# Side-chain changes in a nanobody against a ClbS/DfsB family protein

The target is a ClbS/DfsB family four-helix bundle protein from the Terrabacteria group.

Target sequence: MSSVKDTFDSLRMEFNLWQGLLVNCKDKPDNCSQDDNWTLKDVLAHLTSWQEVTLARLVAARLKEEPEYPAWFPGVDPETDEETNKVNAAIYKIYKDQSLSNVKNEWEQRFSEILLVCSLISEDEFSEPGKYQWLNGYPLVAVIEGTLGHHREHRDLITGKKNPSQ

Starting nanobody, numbered sequentially along the chain: EVQLVESGGGLVQPGGSLRLSCVGSGRLTIGYTLGWYRQAPGQEPEFLARIGTGGSTDYADSVKGRFTISRDLAKSTVYLQMDYLKPEDTAVYYCNAFRFESLRDAWGQGTQVTVSS

Computed backbone of the complex, before any changes:
């Protein structure tokens, strides 16, 4: 019970932290690259693609149906470097010609939609293990913990690259 | 490749204490839910404790009050402090990292804990 509420509070805080990061990067987006190979746009495209998967899972839980996943998603989360590289390449191909502004707007809209759908599902439904066959025994709260952790990881990489002036 | 390496297991008398450590590669301590499980011979694996990406903790009823999970993000390490150990705590203890959206599960190789007089 309290664990689910703490996760929701953390997810809302993560959204706010990311929004602040993006404001600070507005005039100098190159200073907010994750590393030598991943621009800010690449990170946001990556995150918003995974937001599609999270939304598919949350909506399916609310509607008591199976998820309708995006075409790029192979149906299971990647477990090897090879699988991860294929997913990353597919996402890059989708977003390579889009502007940073468009990708940022899509990321923000989907994060807001995730928070909205979460508010429509009870805490008991989030914590019940084994309720959704397509989650392989994991409770629904594990889906939003994944979104939270994934966002934290990339935000830490961006802020921890020894660029303290953000 | 994701790697988790447990250490700190061994033989201890009933009532004793042990601290297990699990060192994780890279971003595991920041981006993943980290946990401890155990398996005794002939038993199914048992969840013990987990610490979420935000630092929230959750414990199985069987160990609440005796076991404490913690982490040191600078060392990429998660700990399980086990106090007031009993013979029924004898098992192989596994560290776990879990997250949807990337690697779903990573497991260490396990460390043996034996509680015997």
């Amino acid at each position: 019970m309290s664990s689910v509420k703490d996760t929701f509070d953390s997810l809302r805080m993560e959204f706010n932290l990311w929004q602040g990061l993006l404001v600070n990067c507005k005039d100098k987006p190159d200073n907010c690259s994750q590393d030598d190979n991943w621009t800010l746009k690449d990170v946001l495209a990556h995150l918003t693609s995974w937001q599609e998967v999270t939304l598919a899972r949350l909506v399916a839980a609310r509607l008591k149906e199976e998820p309708e996943y995006p075409a790029w998603f192979p149906g299971v989360d990647p477990e090897t470097d090879e699988e991860t590289n294929k997913v990353n390449a597919a996402i890059y191909k989708i977003y390579k010609d889009q502007s940073l502004s468009n990708v940022k707007n899509e990321w923000e809209q989907r994060f807001s939609e995730i928070l909205l759908v979460c508010s429509l599902i009870s805490e008991d439904e989030f914590s019940e293990p084994g309720k959704y066959q397509w989650l392989n025994g994991y409770p629904l709260v594990a889906v939003i913990e994944g979104t939270l952790g994934h966002h934290r990881e990339h935000r830490d990489l961006i802020t921890g690259k020894k660029n303290p002036s953000q | 490749e994701v790697q988790l390496v447990e250490s700190g297991g061994g033989l201890v008398q009933p009532g004793g204490s042990l601290r297990l450590s699990c060192v994780g590669s890279g971003r595991l301590t920041i981006g993943y839910t980290l946990g401890w499980y155990r398996q005794a011979p002939g038993q199914e694996p048992e969840f013990l404790a987990r610490i979420g990406t935000g630092g929230s903790t959750d414990y199985a009823d069987s160990v609440k009050g005796r076991f404490t999970i913690s982490r040191d993000l600078a060392k990429s390490t998660v700990y399980l402090q086990m106090d007031y150990l009993k013979p029924e705590d004898t098992a192989v203890y596994y560290c776990n990292a879990f997250r949807f959206e990337s690697l779903r599960d990573a497991w260490g190789q396990g460390t043996q804990v034996t509680v015997s007089s």

Nothing here was measured at the bench; the structures and outcomes are all computed predictions.

## The binder's loops beside target Tyr138 and Gly149

Trial 1 is D105V, in CDR3, where Asp105 only grazes target Tyr138. Following this change, the complex is predicted to be less stable, so the starting design remains the current lead. Valine finds no lasting contact, which may mean this peripheral spot prefers a polar group.

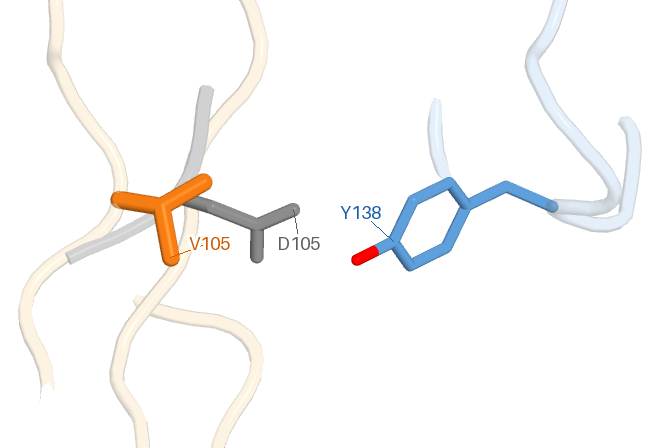
D105V beside target Tyr138, with the old side chain gray, the new one orange and the target blue. In every panel, a dashed line is a polar contact in that particular model; the text follows the consensus of the predictions, so the two can differ.

Trial 2, G31R, replaces a CDR1 glycine that brushes target Gly149 and His150. With it, the binder is expected to grip the target far worse. No reliable binding mode emerges, probably because arginine is too long to fit so close to the helix.

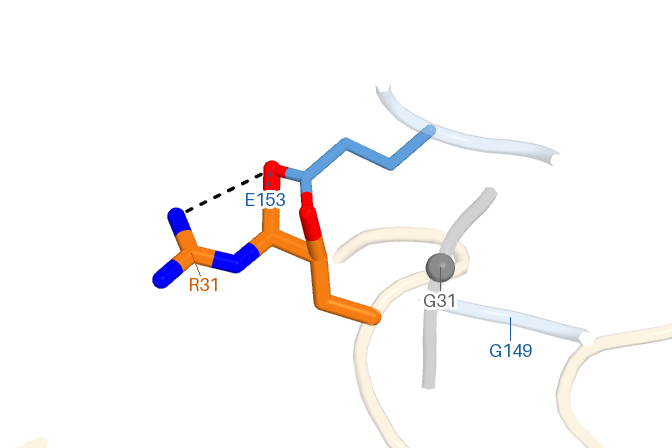
G31R with target Gly149 and Glu153.

## CDR3 against the target's helices

Trial 3 is F100P. Phe100 nestles against target Arg57, Leu135, Tyr138, Ala142 and Val143. Carrying proline, the binder is predicted to be far weaker than the current lead. Its placement becomes uncertain, suggesting that this largely hydrophobic patch needs the aromatic ring, though proline could also distort the loop.

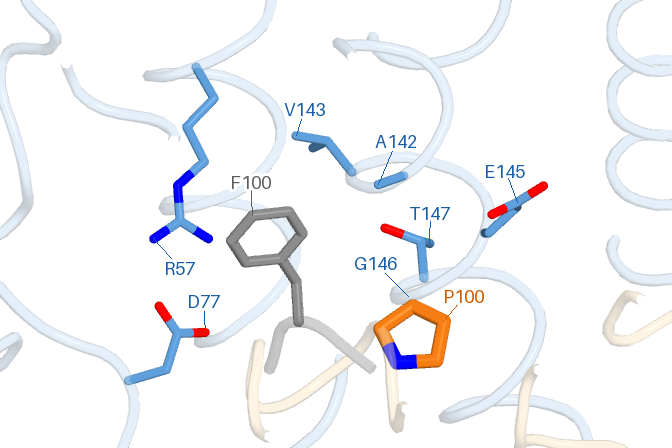
F100P laid onto the earlier design's pose, near target Arg57, Ala142 and Val143.

Trial 4 is R99I. Arg99 lies along target Gly146, Gly149 and His150 and forms a salt bridge with Glu153. The predicted effect on binding is a large impairment, with no dependable pose. Isoleucine has neither the reach nor the charge for that bridge, which is the likely cause.

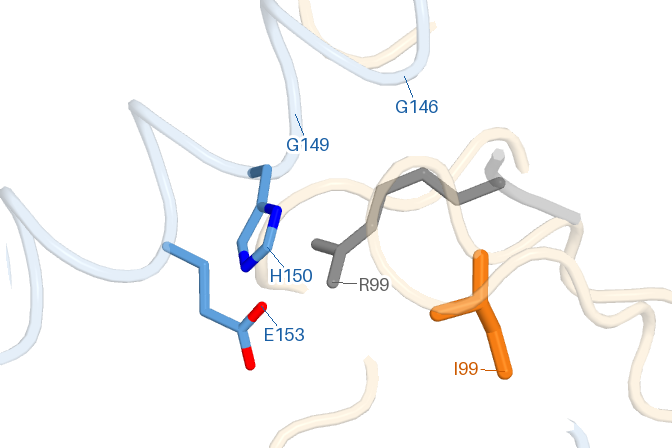
R99I laid onto the earlier design's pose, near target Gly149, His150 and Glu153.

Trial 5, R99Y, replaces the same salt-bridging arginine with an aromatic residue. Set against the current lead, its modelled binding is far inferior. Again the binder has no clear placement, so bulk alone apparently cannot stand in for a long, positive side chain.

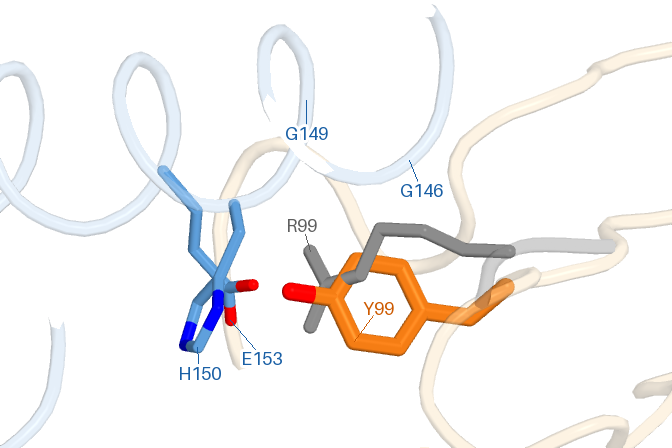
R99Y with target Gly146, Gly149, His150 and Glu153.

Trial 6 is F98I, at a phenylalanine resting on target Tyr138. Following the change, the computed complex is much less stable and its geometry is unresolved. Isoleucine is hydrophobic too, so the ring's size or flat shape probably matters.

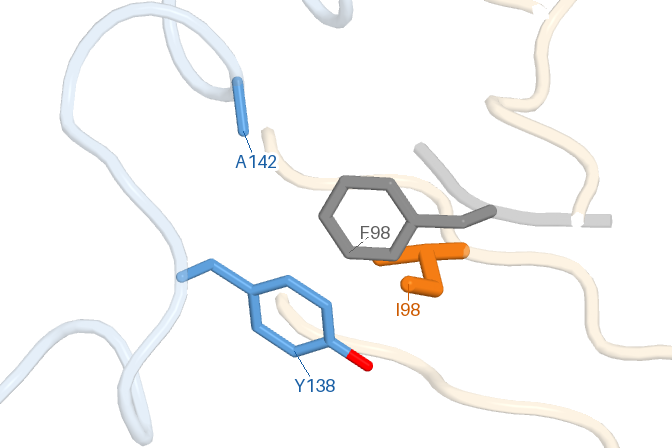
F98I with target Tyr138 and Ala142.

Trial 7 is E101Y. Glu101 tucks against target Trp50 and Gly146 and hydrogen-bonds to Thr54, Thr147 and His150, while its backbone bonds to target Asp77. With tyrosine, the predicted grip is far worse, and no convincing complex forms. A bulky phenol presumably cannot satisfy the polar groups gathered around the carboxylate.

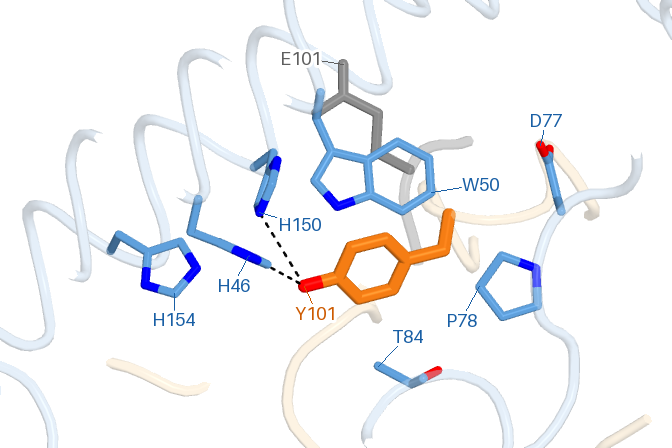
E101Y among target Trp50, Asp77 and His150.

Trial 8 is S102P, where Ser102 makes only glancing contact with target Asp77 and Pro78. Carrying it, the binder is predicted to be stronger, and it becomes the current lead. Pro102 rests on target Thr84. Binder Thr29 and the Thr53 backbone gain hydrogen bonds to target Glu153 and Glu145, respectively. Phe100 trades target Arg57 for Asp77, and Arg99 slips off target Gly146 and His150. Proline restricts the backbone, so it may hold CDR3 in a suitable shape as well as adding contact.

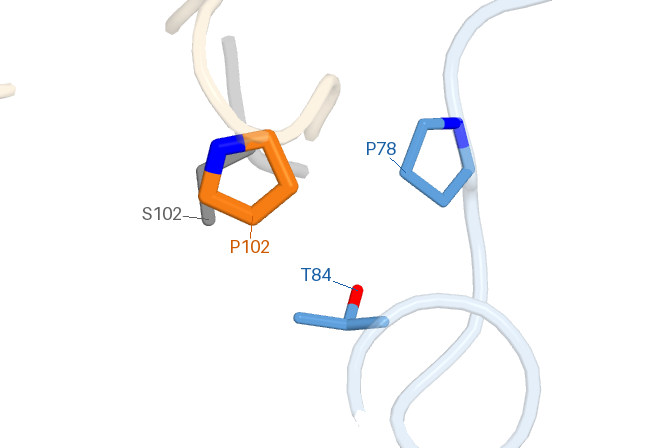
S102P with target Pro78 and Thr84.

Trial 9 combines F98L and F100E. Both rings now touch target Tyr138 and Ala142, and Phe100 also reaches target Asp77 and Val143. The prediction is a severe impairment, with no settled pose. Losing both rings and putting a charge against a hydrophobic patch are plausible causes, but the two changes cannot be separated.

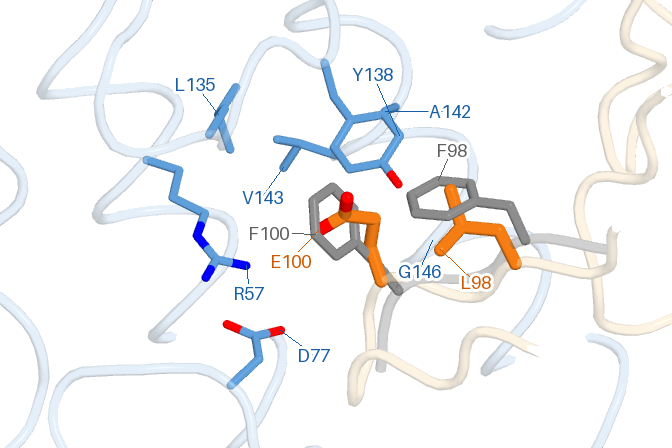
F98L and F100E near target Leu135, Tyr138, Ala142 and Val143.

## CDR1 and CDR2 along the helix bearing target Arg152

Trial 10 is I30F, in CDR1, where Ile30 leans on target Arg152 and Glu153. Compared with the current lead, its computed binding is inferior. Phe30 keeps only the Arg152 contact, and binder Thr53 loses a hydrogen bond to target Glu145. The larger ring seems to fit this helix surface less well.

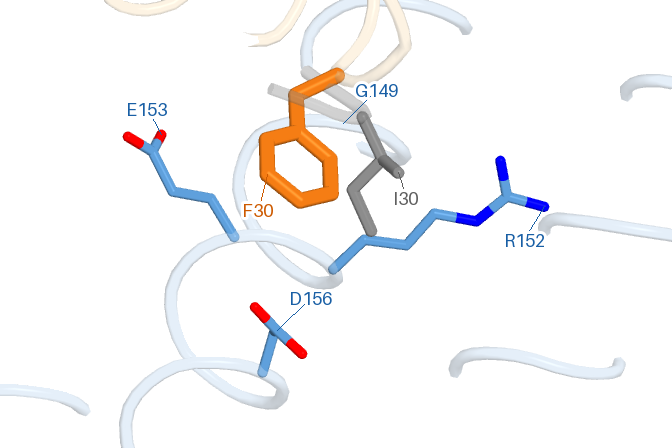
I30F with target Arg152, Glu153 and Asp156.

Trial 11 is G31A, at the glycine that just skims target Gly149. Following this change, the modelled complex is more stable, and Ala31 joins Pro102 in the current lead. Alanine sits against target Gly149 and Glu153. Binder Glu1 picks up target Thr80 and Asp81, while Thr53 gives up its hydrogen bonding to target Glu145. A glycine in a target helix leaves a shallow hollow, which here appears to admit a methyl group but not an arginine.

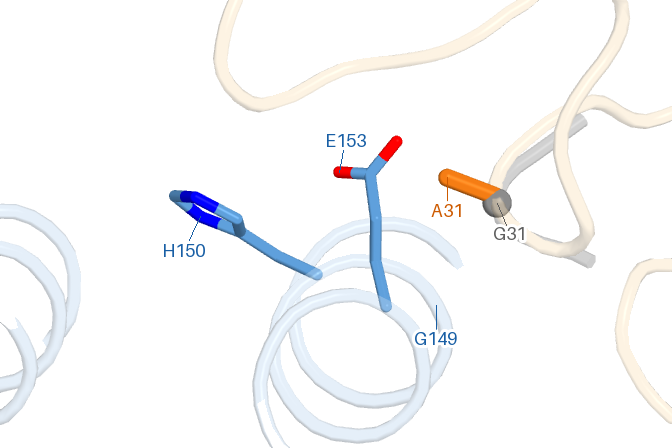
G31A with target Gly149, His150 and Glu153.

Trial 12 pairs T53V with G54D in CDR2. Thr53 touches target Gly149 and bonds through its backbone to target Arg152, which Gly54 scarcely reaches. With both changes, the binder is expected to grip better, and both are carried forward. Val53 keeps those contacts and adds target Leu148, while binder Asp58 meets target Met1. Asp54 only brushes target Ser2, Ser10 and Arg152. Added hydrophobic contact or an acid near the arginine could each help, so neither gets sole credit.

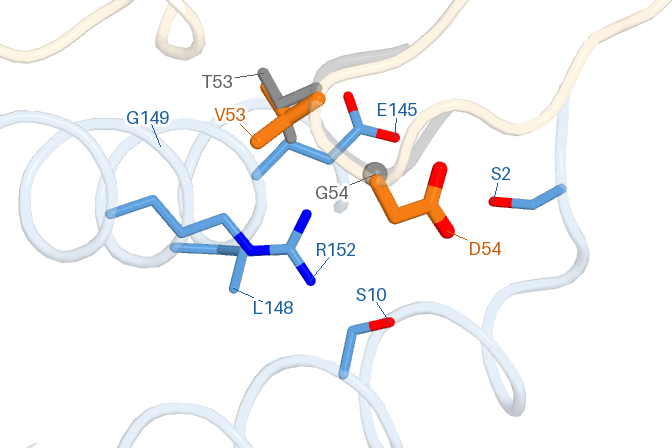
T53V and G54D near target Ser2, Leu148, Gly149 and Arg152.

## Around the target's Asp77–Thr80 loop and the rim of the site

Trial 13 combines E101P and R104E. Glu101 still hydrogen-bonds to target Thr54, Thr147 and His150. Arg104 by now bonds to the target backbone at Pro78, Glu79 and Thr80, as well as to Thr84, and forms a salt bridge with Asp81. Carrying the pair, the binder is predicted to be far weaker than the current lead, and it cannot be placed reliably. Either change could be responsible: one removes a well-connected carboxylate, and the other points an acid at an acidic loop.

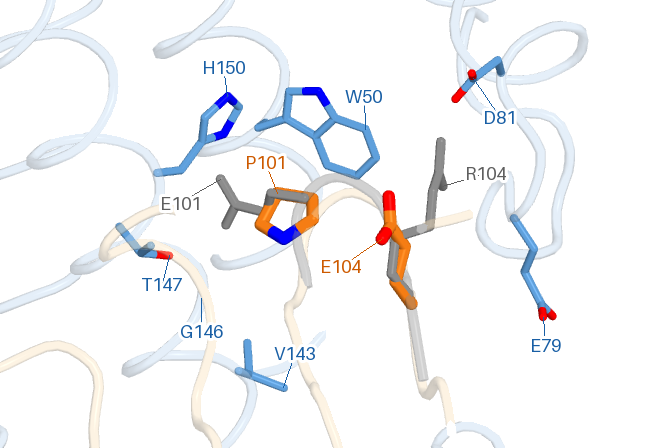
E101P and R104E laid onto the earlier design's pose, near target Trp50, Glu79, Asp81 and His150.

Trial 14 joins I30F, beside target Arg152 and Glu153, with R104K at the arginine holding the target loop. Set against the current lead, the variant's predicted binding is inferior. Phe30 touches target Arg152 and Asp156, and Lys104 keeps only bonds to the backbone of target Pro78 and Glu79. Binder Pro102 and Leu103 lose contacts nearby. Binder Arg27 gains a salt bridge to target Asp156, but binder Arg71 approaches the like-charged target Arg152. Lysine probably cannot reproduce arginine's spread of hydrogen bonds, although I30F was already unfavorable alone.

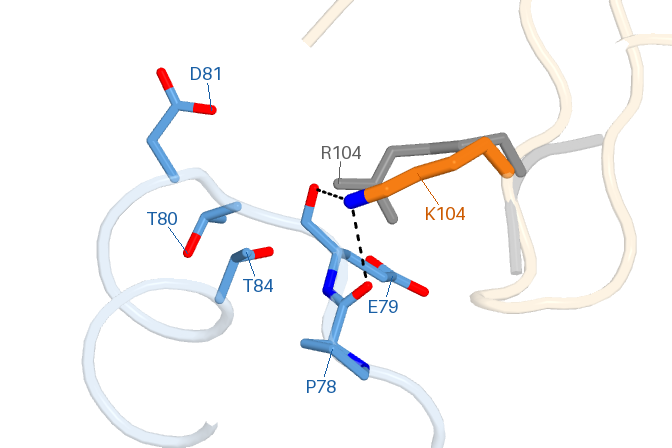
R104K with target Pro78, Glu79, Thr80, Asp81 and Thr84.

Trial 15 is S56G, at a CDR2 serine in faint contact with target Ser2. The computed binding is essentially indistinguishable from that of the current lead, which stays unchanged. Glycine grazes the same residue, so the hydroxyl seems to contribute little.

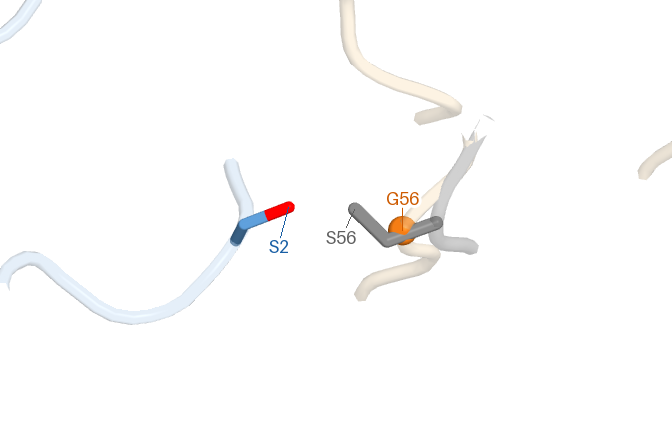
S56G beside target Ser2.

Trial 16 combines I30K and R104S, replacing the isoleucine on target Arg152 and Glu153 and the arginine bridged to target Asp81. Following these changes, the complex is predicted to be less stable. Lys30 forms a salt bridge with target Asp156 but lies against the positive Arg152, and Ser104 holds nothing consistently. Binder Pro102 shifts from target Thr84 to Trp50, and Phe100 regains target Arg57, while binder Leu103 and Asp105 lose hydrogen bonds. Charge repulsion and a looser hold on the loop may both contribute.

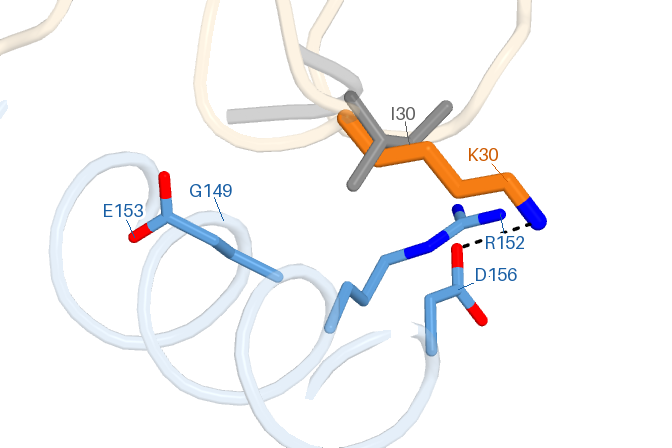
I30K with target Arg152, Glu153 and Asp156.

Trial 17 is P102K, at the proline resting on target Thr84. With lysine, the modelled grip is far worse, and no trustworthy pose remains. Although acidic target residues are close, a compact, rigid residue appears to matter more here than complementary charge.

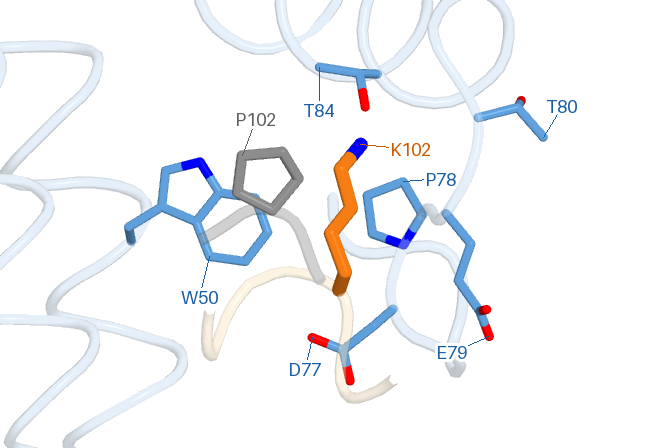
P102K laid onto the earlier design's pose, near target Trp50, Asp77, Glu79 and Thr84.

Trial 18 makes two reversions, V53T and P102S. Val53 contacts target Leu148, Gly149 and Arg152, and Pro102 contacts target Thr84. Carrying both, the binder is expected to be far weaker than the current lead, with no well-defined complex. That fits the earlier gains at these positions, but the contacts do not explain the size of the drop, since the starting design docked with both original residues.

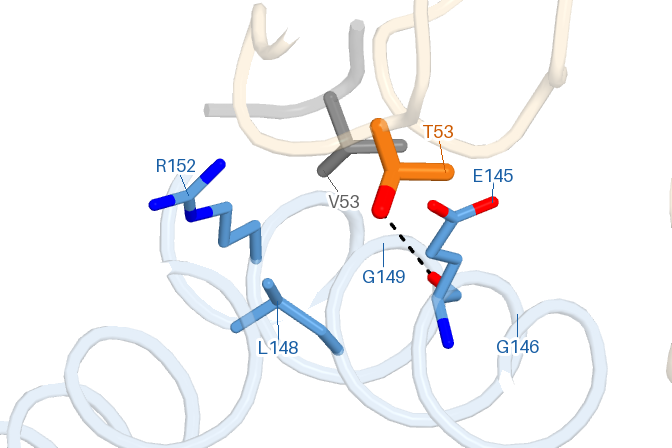
V53T with target Glu145, Leu148, Gly149 and Arg152.

## The whole interface

The best design is the one from trial 12, carrying G31A, T53V, G54D and S102P. It is predicted to bind far better than the start, and its interface is modelled with confidence.

Final sequence: EVQLVESGGGLVQPGGSLRLSCVGSGRLTIAYTLGWYRQAPGQEPEFLARIGVDGSTDYADSVKGRFTISRDLAKSTVYLQMDYLKPEDTAVYYCNAFRFEPLRDAWGQGTQVTVSS

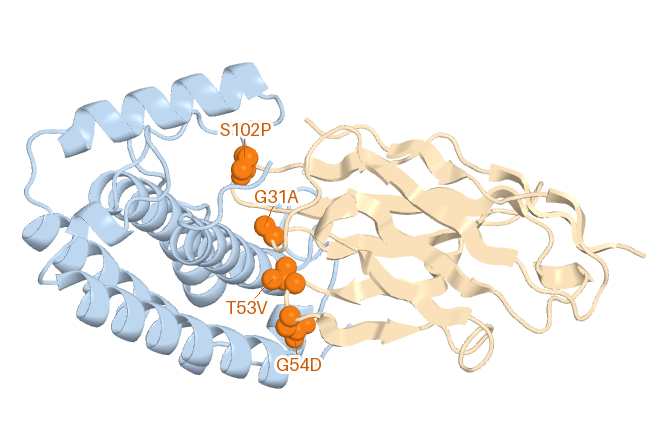
The final complex, with the target pale blue, the binder pale orange and the side chains that differ from the start as orange spheres.

The predictions favor an interface carried by CDR3. Aromatic Phe98 and Phe100 cover the target patch around Tyr138 and Ala142, Arg99 pairs with target Glu153, and Glu101 supplies a carboxylate to target Thr54, Thr147 and His150. Proline is preferred at binder position 102, and aspartate over valine at 105. Arg104 looks well suited to the acidic target loop, though it was only ever changed alongside another residue.

Along the target helix from Leu148 to Glu153, the predictions favor modest aliphatic side chains on the binder: Ile30, Ala31 and Val53, the last introduced together with Asp54. Binder position 56 accepts serine or glycine about equally. The things to avoid are a bulky ring at 30, a long charged side chain at 31 or 102, and any loss of the rings and charges at 98 to 101.